Student: How does a nanobody grip a surface where exposed leucines lie among arginines and glutamates? That is the problem posed by this site on 2-amino-4-hydroxy-6-hydroxymethyldihydropteridine pyrophosphokinase from Acidobacteriota.

The target: MPKAAIALGSNLGDRQEHLSQAIQQLSTFGQVLAVSTFRDTAPVGYLDQPHFLNGACLLETGLTPLILLREMLEIERKMGRNRAIVPQKGPRVLDLDLLLYDDLVLHEHGLTLPHPAMHERLFVLEPLAEIAPEWVHPVLHSTIAELRDSLS

The starting nanobody: QVQLQESGGGLVQAGGSLRLSCAVSGSLSSDNIMDWYRQAPGKQRELVASLLPSGITYYADSVKGRFTITRDNAKNTVYLQMNSLKPEDTAVYYCHAIDLARYRRRDDSYYWGQGTQVTVSS

The two are predicted to dock like this:
């Protein structure tokens, strides 16, 4: 069964509850193998927004990358953009990013694997290294722990 | 500006069929996800079917084998063929689009139609 690494973030409302609910929803698509601790982080790039609570999880799933993406988009909608027919605007209740899917390298249809920015983001690498330090990035050929250490 | 306009809803007896249409206008990227959602009275809106950019389809378990999502690119229209309809399929059905060219879901990339009522009588 394929193994996916997923980043989670929330900067609106009860952030911890939102991340916990997202993980519960993800567990309906397979087995959650690990969940990191959640960490309060300052926003990067745009300081004009609330602090994030960030984490990572590992999901063993039979879903293909695009189907998994579709399901992750639905979780985000239900948690943060499900305001009936009103368009979504403003801060995000929940962000889910697909980081890795086994050793697959994919760049098509609005999906890039490995996630194109994960190696530059300590708020991704710290929680991911907590639960998958030895996972090898299939493009950079470094472990998650090595990538995290390079940003410290 | 992208607009989605549904049609084809109505009243049908159980076991019957309907085909919903969603006309897409405006500058939606060819790299998109097209969806049908439904919302029954007192229920949360739920995903029914998706057509992903690669032609991969997704269906909720409750409609698998009965509903089919297709696209006619020449008409810029997405369809939901609904067969063997049941009273539990009664809902407002919404067309929805996600513009994947707006990479990583960072902006106003989501579009909703106004909805069309489907009522299935026993």
């Amino acid at each position: 069964m394929p193994k996916a690494a997923i980043a989670l973030g929330s900067n609106l409302g009860d952030r911890q509850e939102h991340l916990s609910q997202a993980i519960q929803q993800l567990s309906t698509f397979g087995q959650v193998l690990a969940v990191s601790t959640f960490r309060d982080t300052a926003p990067v790039g745009y300081l004009d927004q609330p602090h994030f609570l960030n984490g990572a999880c590992l999901l063993e799933t039979g879903l293909t990358p695009l189907i998994l993406l579709r399901e992750m988009l639905e979780i985000e909608r239900k948690m943060g953009r499900n305001r009936a027919i009103v368009p979504q605007k403003g801060p995000r209740v929940l962000d889910l990013d697909l980081l890795l899917y086994d050793d697959l390298v994919l760049h098509e249809h609005g999906l890039t694997l490995p996630h194109p920015a994960m190696h530059e983001r300590l708020f991704v690498l710290e929680p991911l290294a907590e639960i998958a330090p030895e996972w090898v990035h299939p493009v950079l050929h470094s472990t998650i722990a090595e990538l995290r250490d390079s940003l410290s | 500006q992208v607009q989605l306009q549904e049609s084809g809803g109505g009243l049908v007896q159980a076991g019957g069929s309907l085909r919903l249409s969603c006309a897409v206008s405006g500058s939606l990227s060819s790299d998109n996800i097209m969806d049908w959602y439904r919302q029954a009275p007192g229920k949360q809106r739920e995903l029914v079917a998706s057509l992903l950019p690669s032609g991969i389809t997704y269906y909720a378990d409750s409609v698998k084998g009965r509903f089919t999502i297709t696209r006619d690119n020449a008409k810029n229209t997405v369809y939901l063929q609904m067969n063997s309809l049941k009273p539990e399929d009664t809902a407002v059905y919404y067309c929805h689009a996600i513009d994947l060219a707006r990479y990583r879901r960072r902006d106003d990339s989501y579009y909703w139609g106004q909805g069309t009522q489907v009522t299935v009588s026993s």

Tutor: It must accommodate both hydrophobic and charged groups. The structures, and the binding outcomes judged from them, are computed rather than measured. Numbering runs sequentially along each chain, without an antibody scheme. Initially, binder Asp35 forms a salt bridge with target Arg70, while binder Tyr37 hydrogen-bonds to target Arg70, Glu74 and Arg77.

Student: What does L52I/R106K do?

Tutor: It underperforms badly in silico. Binder Leu52 in CDR2 originally rests on target Leu66, and Arg106 in CDR3 sits near the target's like-charged Arg121. The variant has no reliable pose, so neither substitution can be singled out.

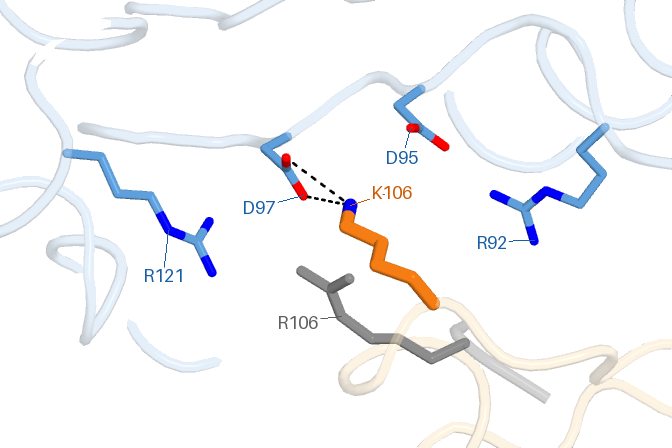
R106K near target Asp95, Asp97 and Arg121, with the old side chain gray, the new orange and target residues blue. Dashes in these pictures mark polar contacts in a single prediction; the description keeps to bonds found in a majority of the models.

Student: And R104W, in CDR3?

Tutor: It ties with the running best in silico. Arginine has no steady partner, whereas tryptophan lies against target Pro116. Binder Tyr103 also reaches target Leu69, but binder Tyr110 loses its packing against target Arg81, perhaps cancelling the gains.

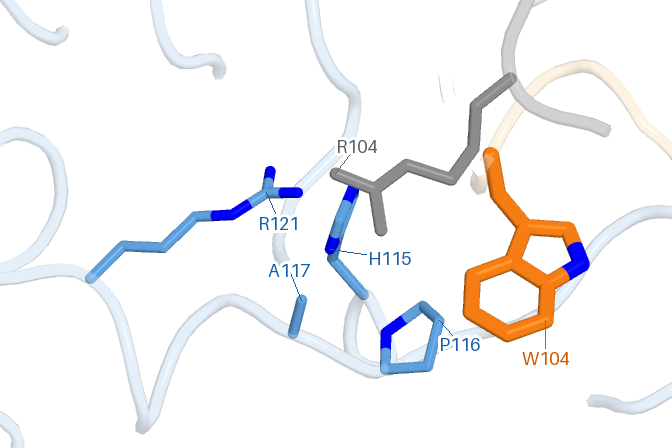
R104W beside target His115, Pro116 and Arg121.

Student: What about Y58F/Y103V?

Tutor: The pair is expected to hurt greatly. Binder Tyr58 only grazes target Glu71, and Tyr103 has no consistent contact, so the old contacts don't explain why the variant cannot be placed confidently.

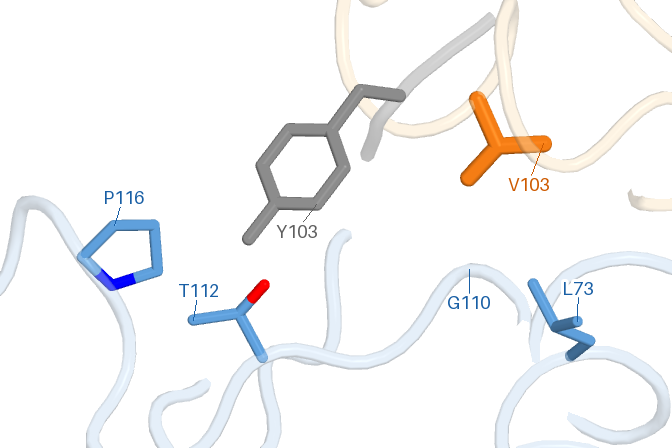
Y103V near target Leu73, Thr112 and Pro116.

Student: How does I56T/L100I fare?

Tutor: It underperforms severely in silico. Beforehand, binder Ile56 brushes target Leu66 and Ile67, and Leu100 meets target Gly110; afterwards, no dependable pose emerges. Added polarity or altered branching could be responsible.

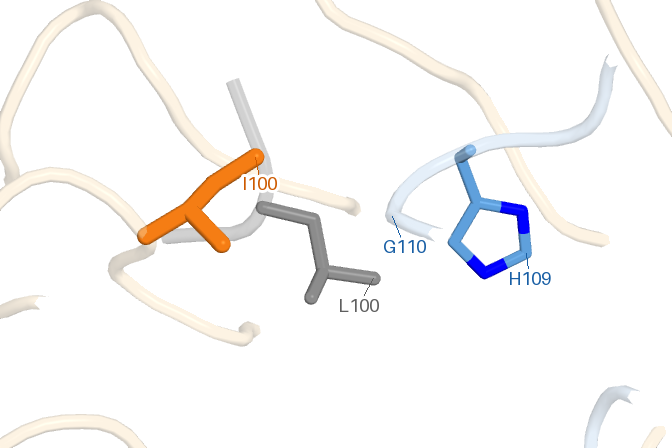
L100I beside target His109 and Gly110.

Student: D31N/I98D?

Tutor: This is expected to hurt substantially, leaving the pose uncertain. Binder Asp31 in CDR1 normally hydrogen-bonds to the target's Gly110 backbone, and Ile98 covers target Leu73. A carboxylate beside leucine is plausibly costly, though neither substitution is isolated.

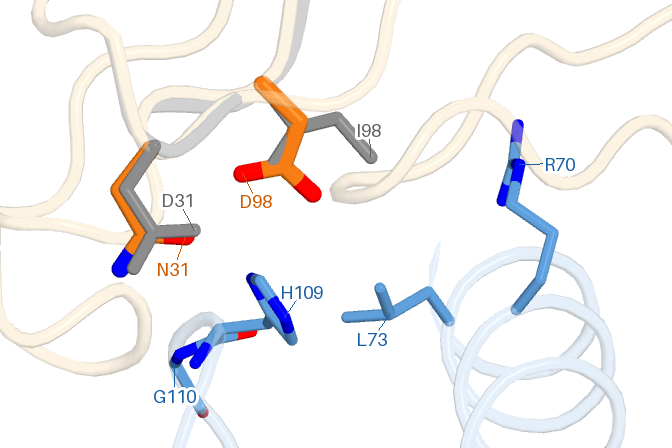
D31N/I98D laid onto the earlier pose, near target Leu73, His109 and Gly110.

Student: What happens with P53Q/Y58F in CDR2?

Tutor: In silico it underperforms by a wide margin. Binder Pro53 starts against target His109, with Tyr58 skimming target Glu71, but the variant's contacts are unresolved. Y58F now appears in two poor designs, never alone.

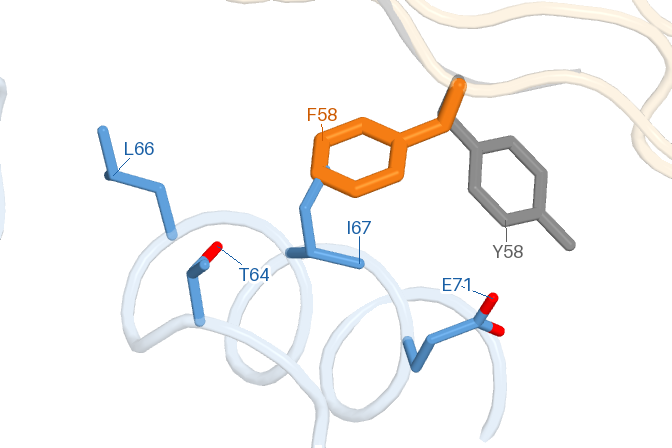
Y58F laid onto the earlier pose, near target Ile67 and Glu71.

Student: And S50W/I56L?

Tutor: It is expected to hurt sharply, with no credible pose. Binder Ser50 hydrogen-bonds to target Arg70, and Ile56 skims target Leu66 and Ile67. Tryptophan may crowd the arginine, though the leucine could contribute.

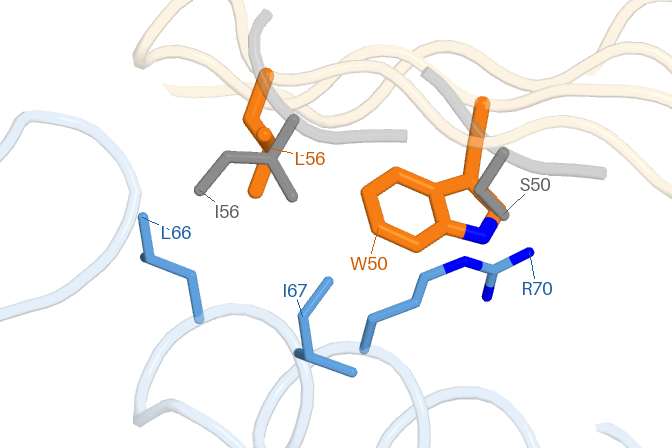
S50W/I56L beside target Leu66, Ile67 and Arg70.

Student: What does Y103M do alone?

Tutor: It underperforms in silico. Methionine settles against target Leu73, where tyrosine has no steady contact, so the contacts leave this loss unexplained.

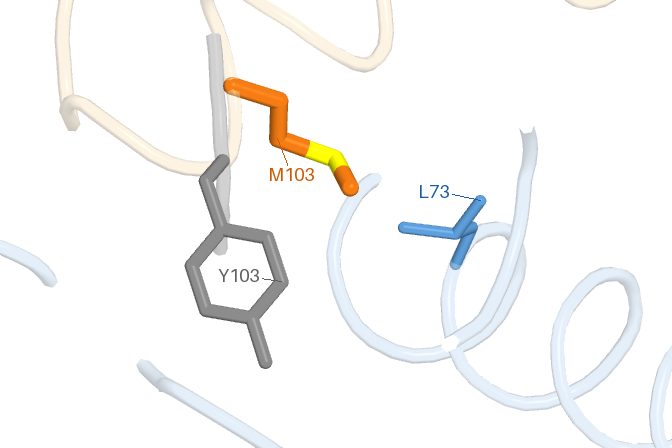
Y103M beside target Leu73, with the old binder laid onto the new pose.

Student: How about I33H/D35Y in CDR1?

Tutor: That design underperforms heavily in silico and lacks a trustworthy pose. Both original residues engage target Arg70, Ile33 by packing and Asp35 by charge. Losing the salt bridge is a likely, unproven cause.

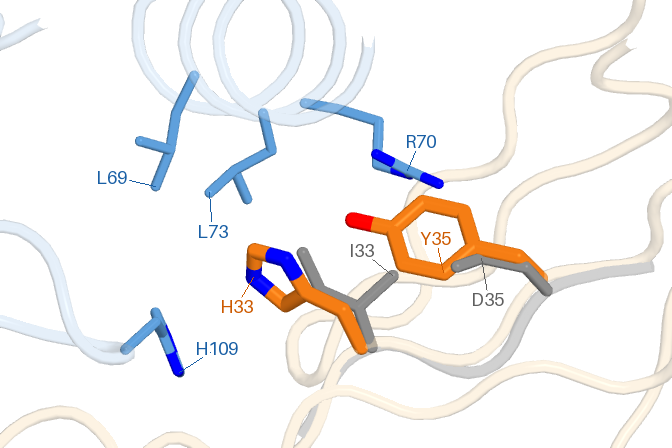
I33H/D35Y laid onto the earlier pose, around target Arg70 and Leu73.

Student: And S54G, in CDR2?

Tutor: It is expected to help, and replaces the start as the running best. Serine leans on target His109, while glycine hardly reaches it. With less contact, the benefit may come from backbone freedom in the loop.

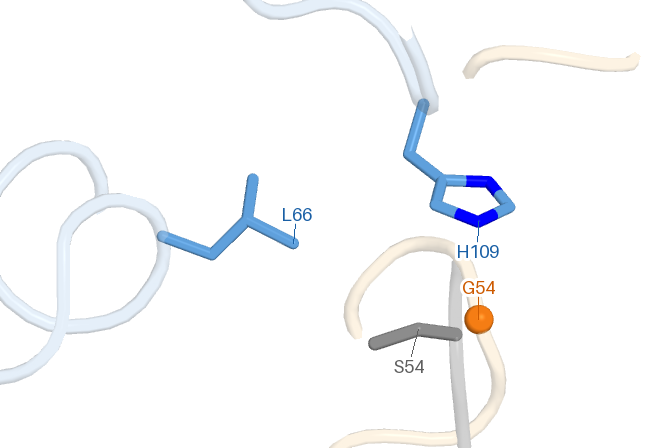
S54G near target Leu66 and His109.

Student: What about adding P53S?

Tutor: It is expected to hurt, so proline stays. Serine keeps the packing against target His109 and adds a hydrogen bond to its backbone, while binder Asp31 and Asp108 gain contacts with target Gly110 and Gln88. Proline's rigidity may matter more than these additions.

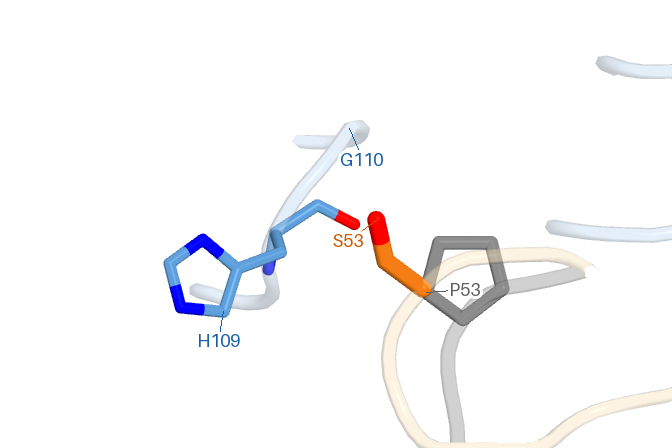
P53S beside target His109 and Gly110.

Student: How does Y58L/D108R compare?

Tutor: It outperforms the running best in silico, and both substitutions carry forward. Binder Tyr58, by now hydrogen-bonded to target Glu71, gives way to a leucine against target Ile67, a sensible hydrophobic match. Binder position 108 only grazes target Gln88 either way. Elsewhere, binder Asp31 regains its backbone bond and Pro53 reaches target Leu66, while Leu47 and Leu100 lose packing. Credit belongs to the pair.

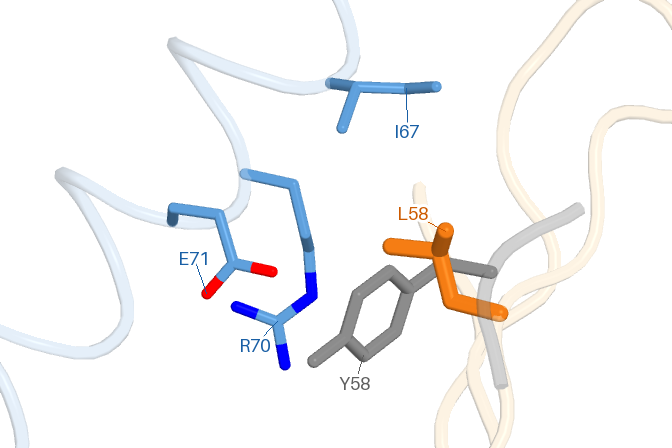
Y58L among target Ile67, Arg70 and Glu71.

Student: P53M/R104Y?

Tutor: No real change is expected, so neither is kept. Methionine retains target His109 but loses Leu66. Tyrosine turns arginine's glancing contacts into packing against target Thr112, His115 and Pro116, plus a hydrogen bond to the Thr112 backbone. The effects may offset each other.

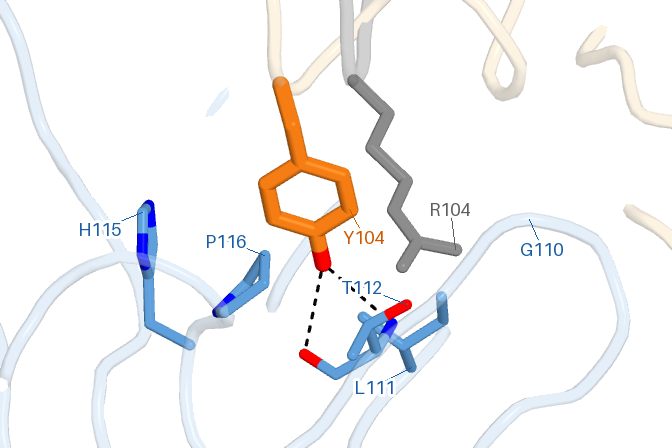
R104Y beside target Thr112, His115 and Pro116.

Student: What comes of D31H/L52I?

Tutor: The design underperforms in silico. Histidine stays against target His109 and Gly110 but loses aspartate's bond to the backbone. Isoleucine keeps target Arg70 but gives up Leu66 and Ile67, and binder Pro53 also leaves Leu66. Either substitution could be the cause.

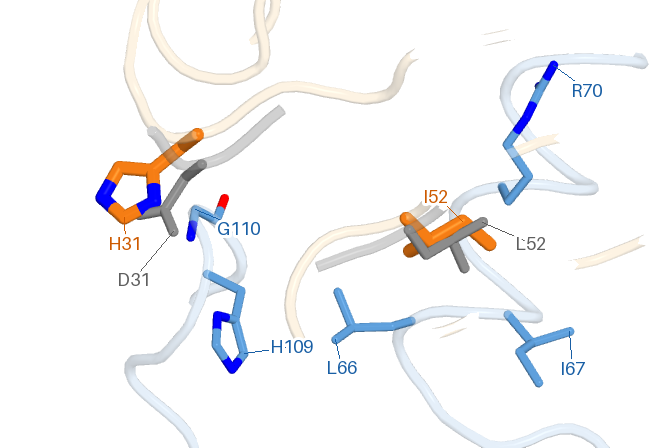
D31H/L52I near target Leu66, Arg70, His109 and Gly110.

Student: And Y103H?

Tutor: It is expected to hurt. Both rings lie against target Leu73, and binder Leu100 and Tyr110 even gain contacts with target Gly110 and Glu76, so the contacts offer no clear reason.

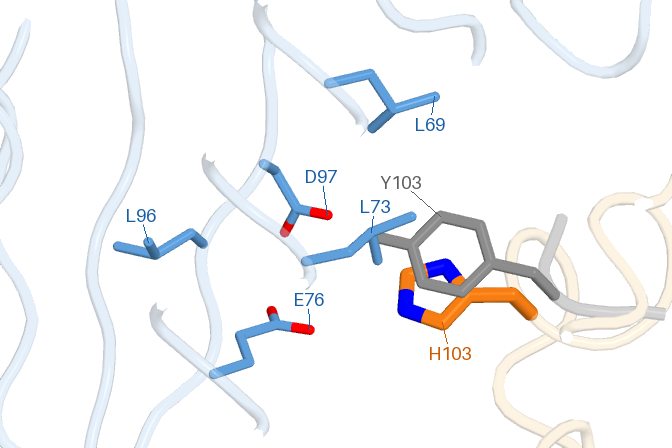
Y103H near target Leu69, Leu73 and Glu76.

Student: What about G54D/L100F?

Tutor: It comes out level in silico, leaving the running best unchanged. Faint contacts become firmer: aspartate meets target Leu66 and His109, and phenylalanine meets Leu73 and Gly110. However, the pose shifts and brings binder Arg105 near target Arg121, where repulsion may offset the packing.

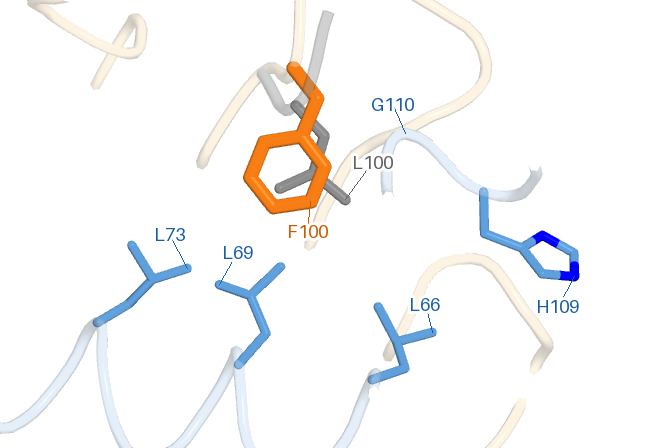
L100F among target Leu69, Leu73 and Gly110.

Student: And L52F/Y103H?

Tutor: This pair outperforms in silico and becomes the running best. Phenylalanine keeps target Leu66 and Arg70 but drops Ile67, while histidine keeps target Leu73 and hydrogen-bonds to Glu76. The pose shifts: binder Leu47 and Pro53 gain contacts as Asp31 and Ile33 lose theirs. Since Y103H alone is expected to hurt, Phe52 makes the difference here, perhaps by repositioning the histidine. Its effect with Tyr103 is unknown.

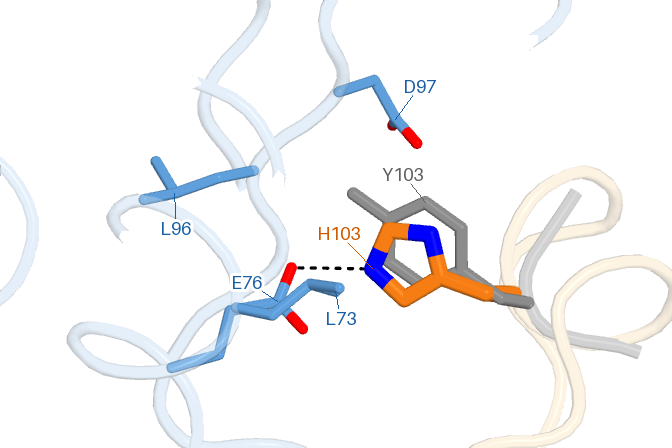
Y103H near target Leu73 and Glu76, with the old binder laid onto the new pose.

Student: Which design is best overall?

Tutor: The one carrying L52F/S54G/Y58L/Y103H/D108R, which far outperforms the start in silico and has a confidently predicted interface: QVQLQESGGGLVQAGGSLRLSCAVSGSLSSDNIMDWYRQAPGKQRELVASLFPGGITLYADSVKGRFTITRDNAKNTVYLQMNSLKPEDTAVYYCHAIDLARHRRRDRSYYWGQGTQVTVSS

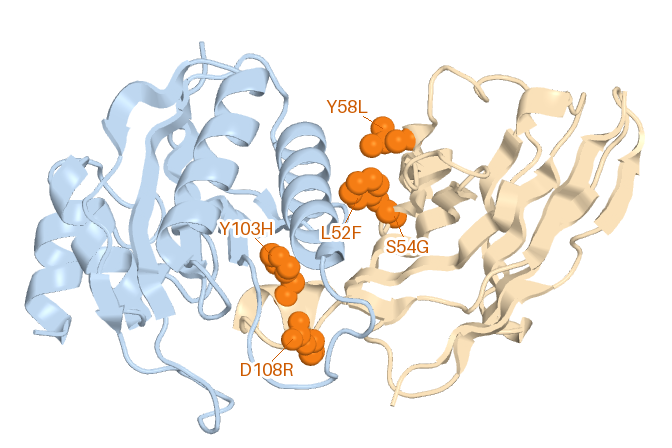
The whole final complex, with the target pale blue, the binder pale orange and side chains differing from the start as orange spheres.

Student: So what does this target want from a binder?

Tutor: The predictions favor polar partners for its charged helix residues: binder Asp35 and Ser50 for target Arg70, Tyr37 for target Glu74 and Arg77, and Tyr110 and His103, when accompanied by Phe52, for target Glu76. Around these they favor hydrophobic cover, with binder Phe52, Ile56 and Leu58 over target Leu66 and Ile67, and Ile98 on target Leu73. Proline at 53 and glycine at 54 suit the turn beside target His109. In the final model, binder Arg106 forms a salt bridge with target Asp97, and Arg108 lies along the target loop from Val86 to Lys89.

Paired substitutions caution against bulk at 50, isoleucine at 52, charge at 98 and removing the acid at 35. Extra contacts alone are a poor guide, since several designs gain them with no predicted benefit.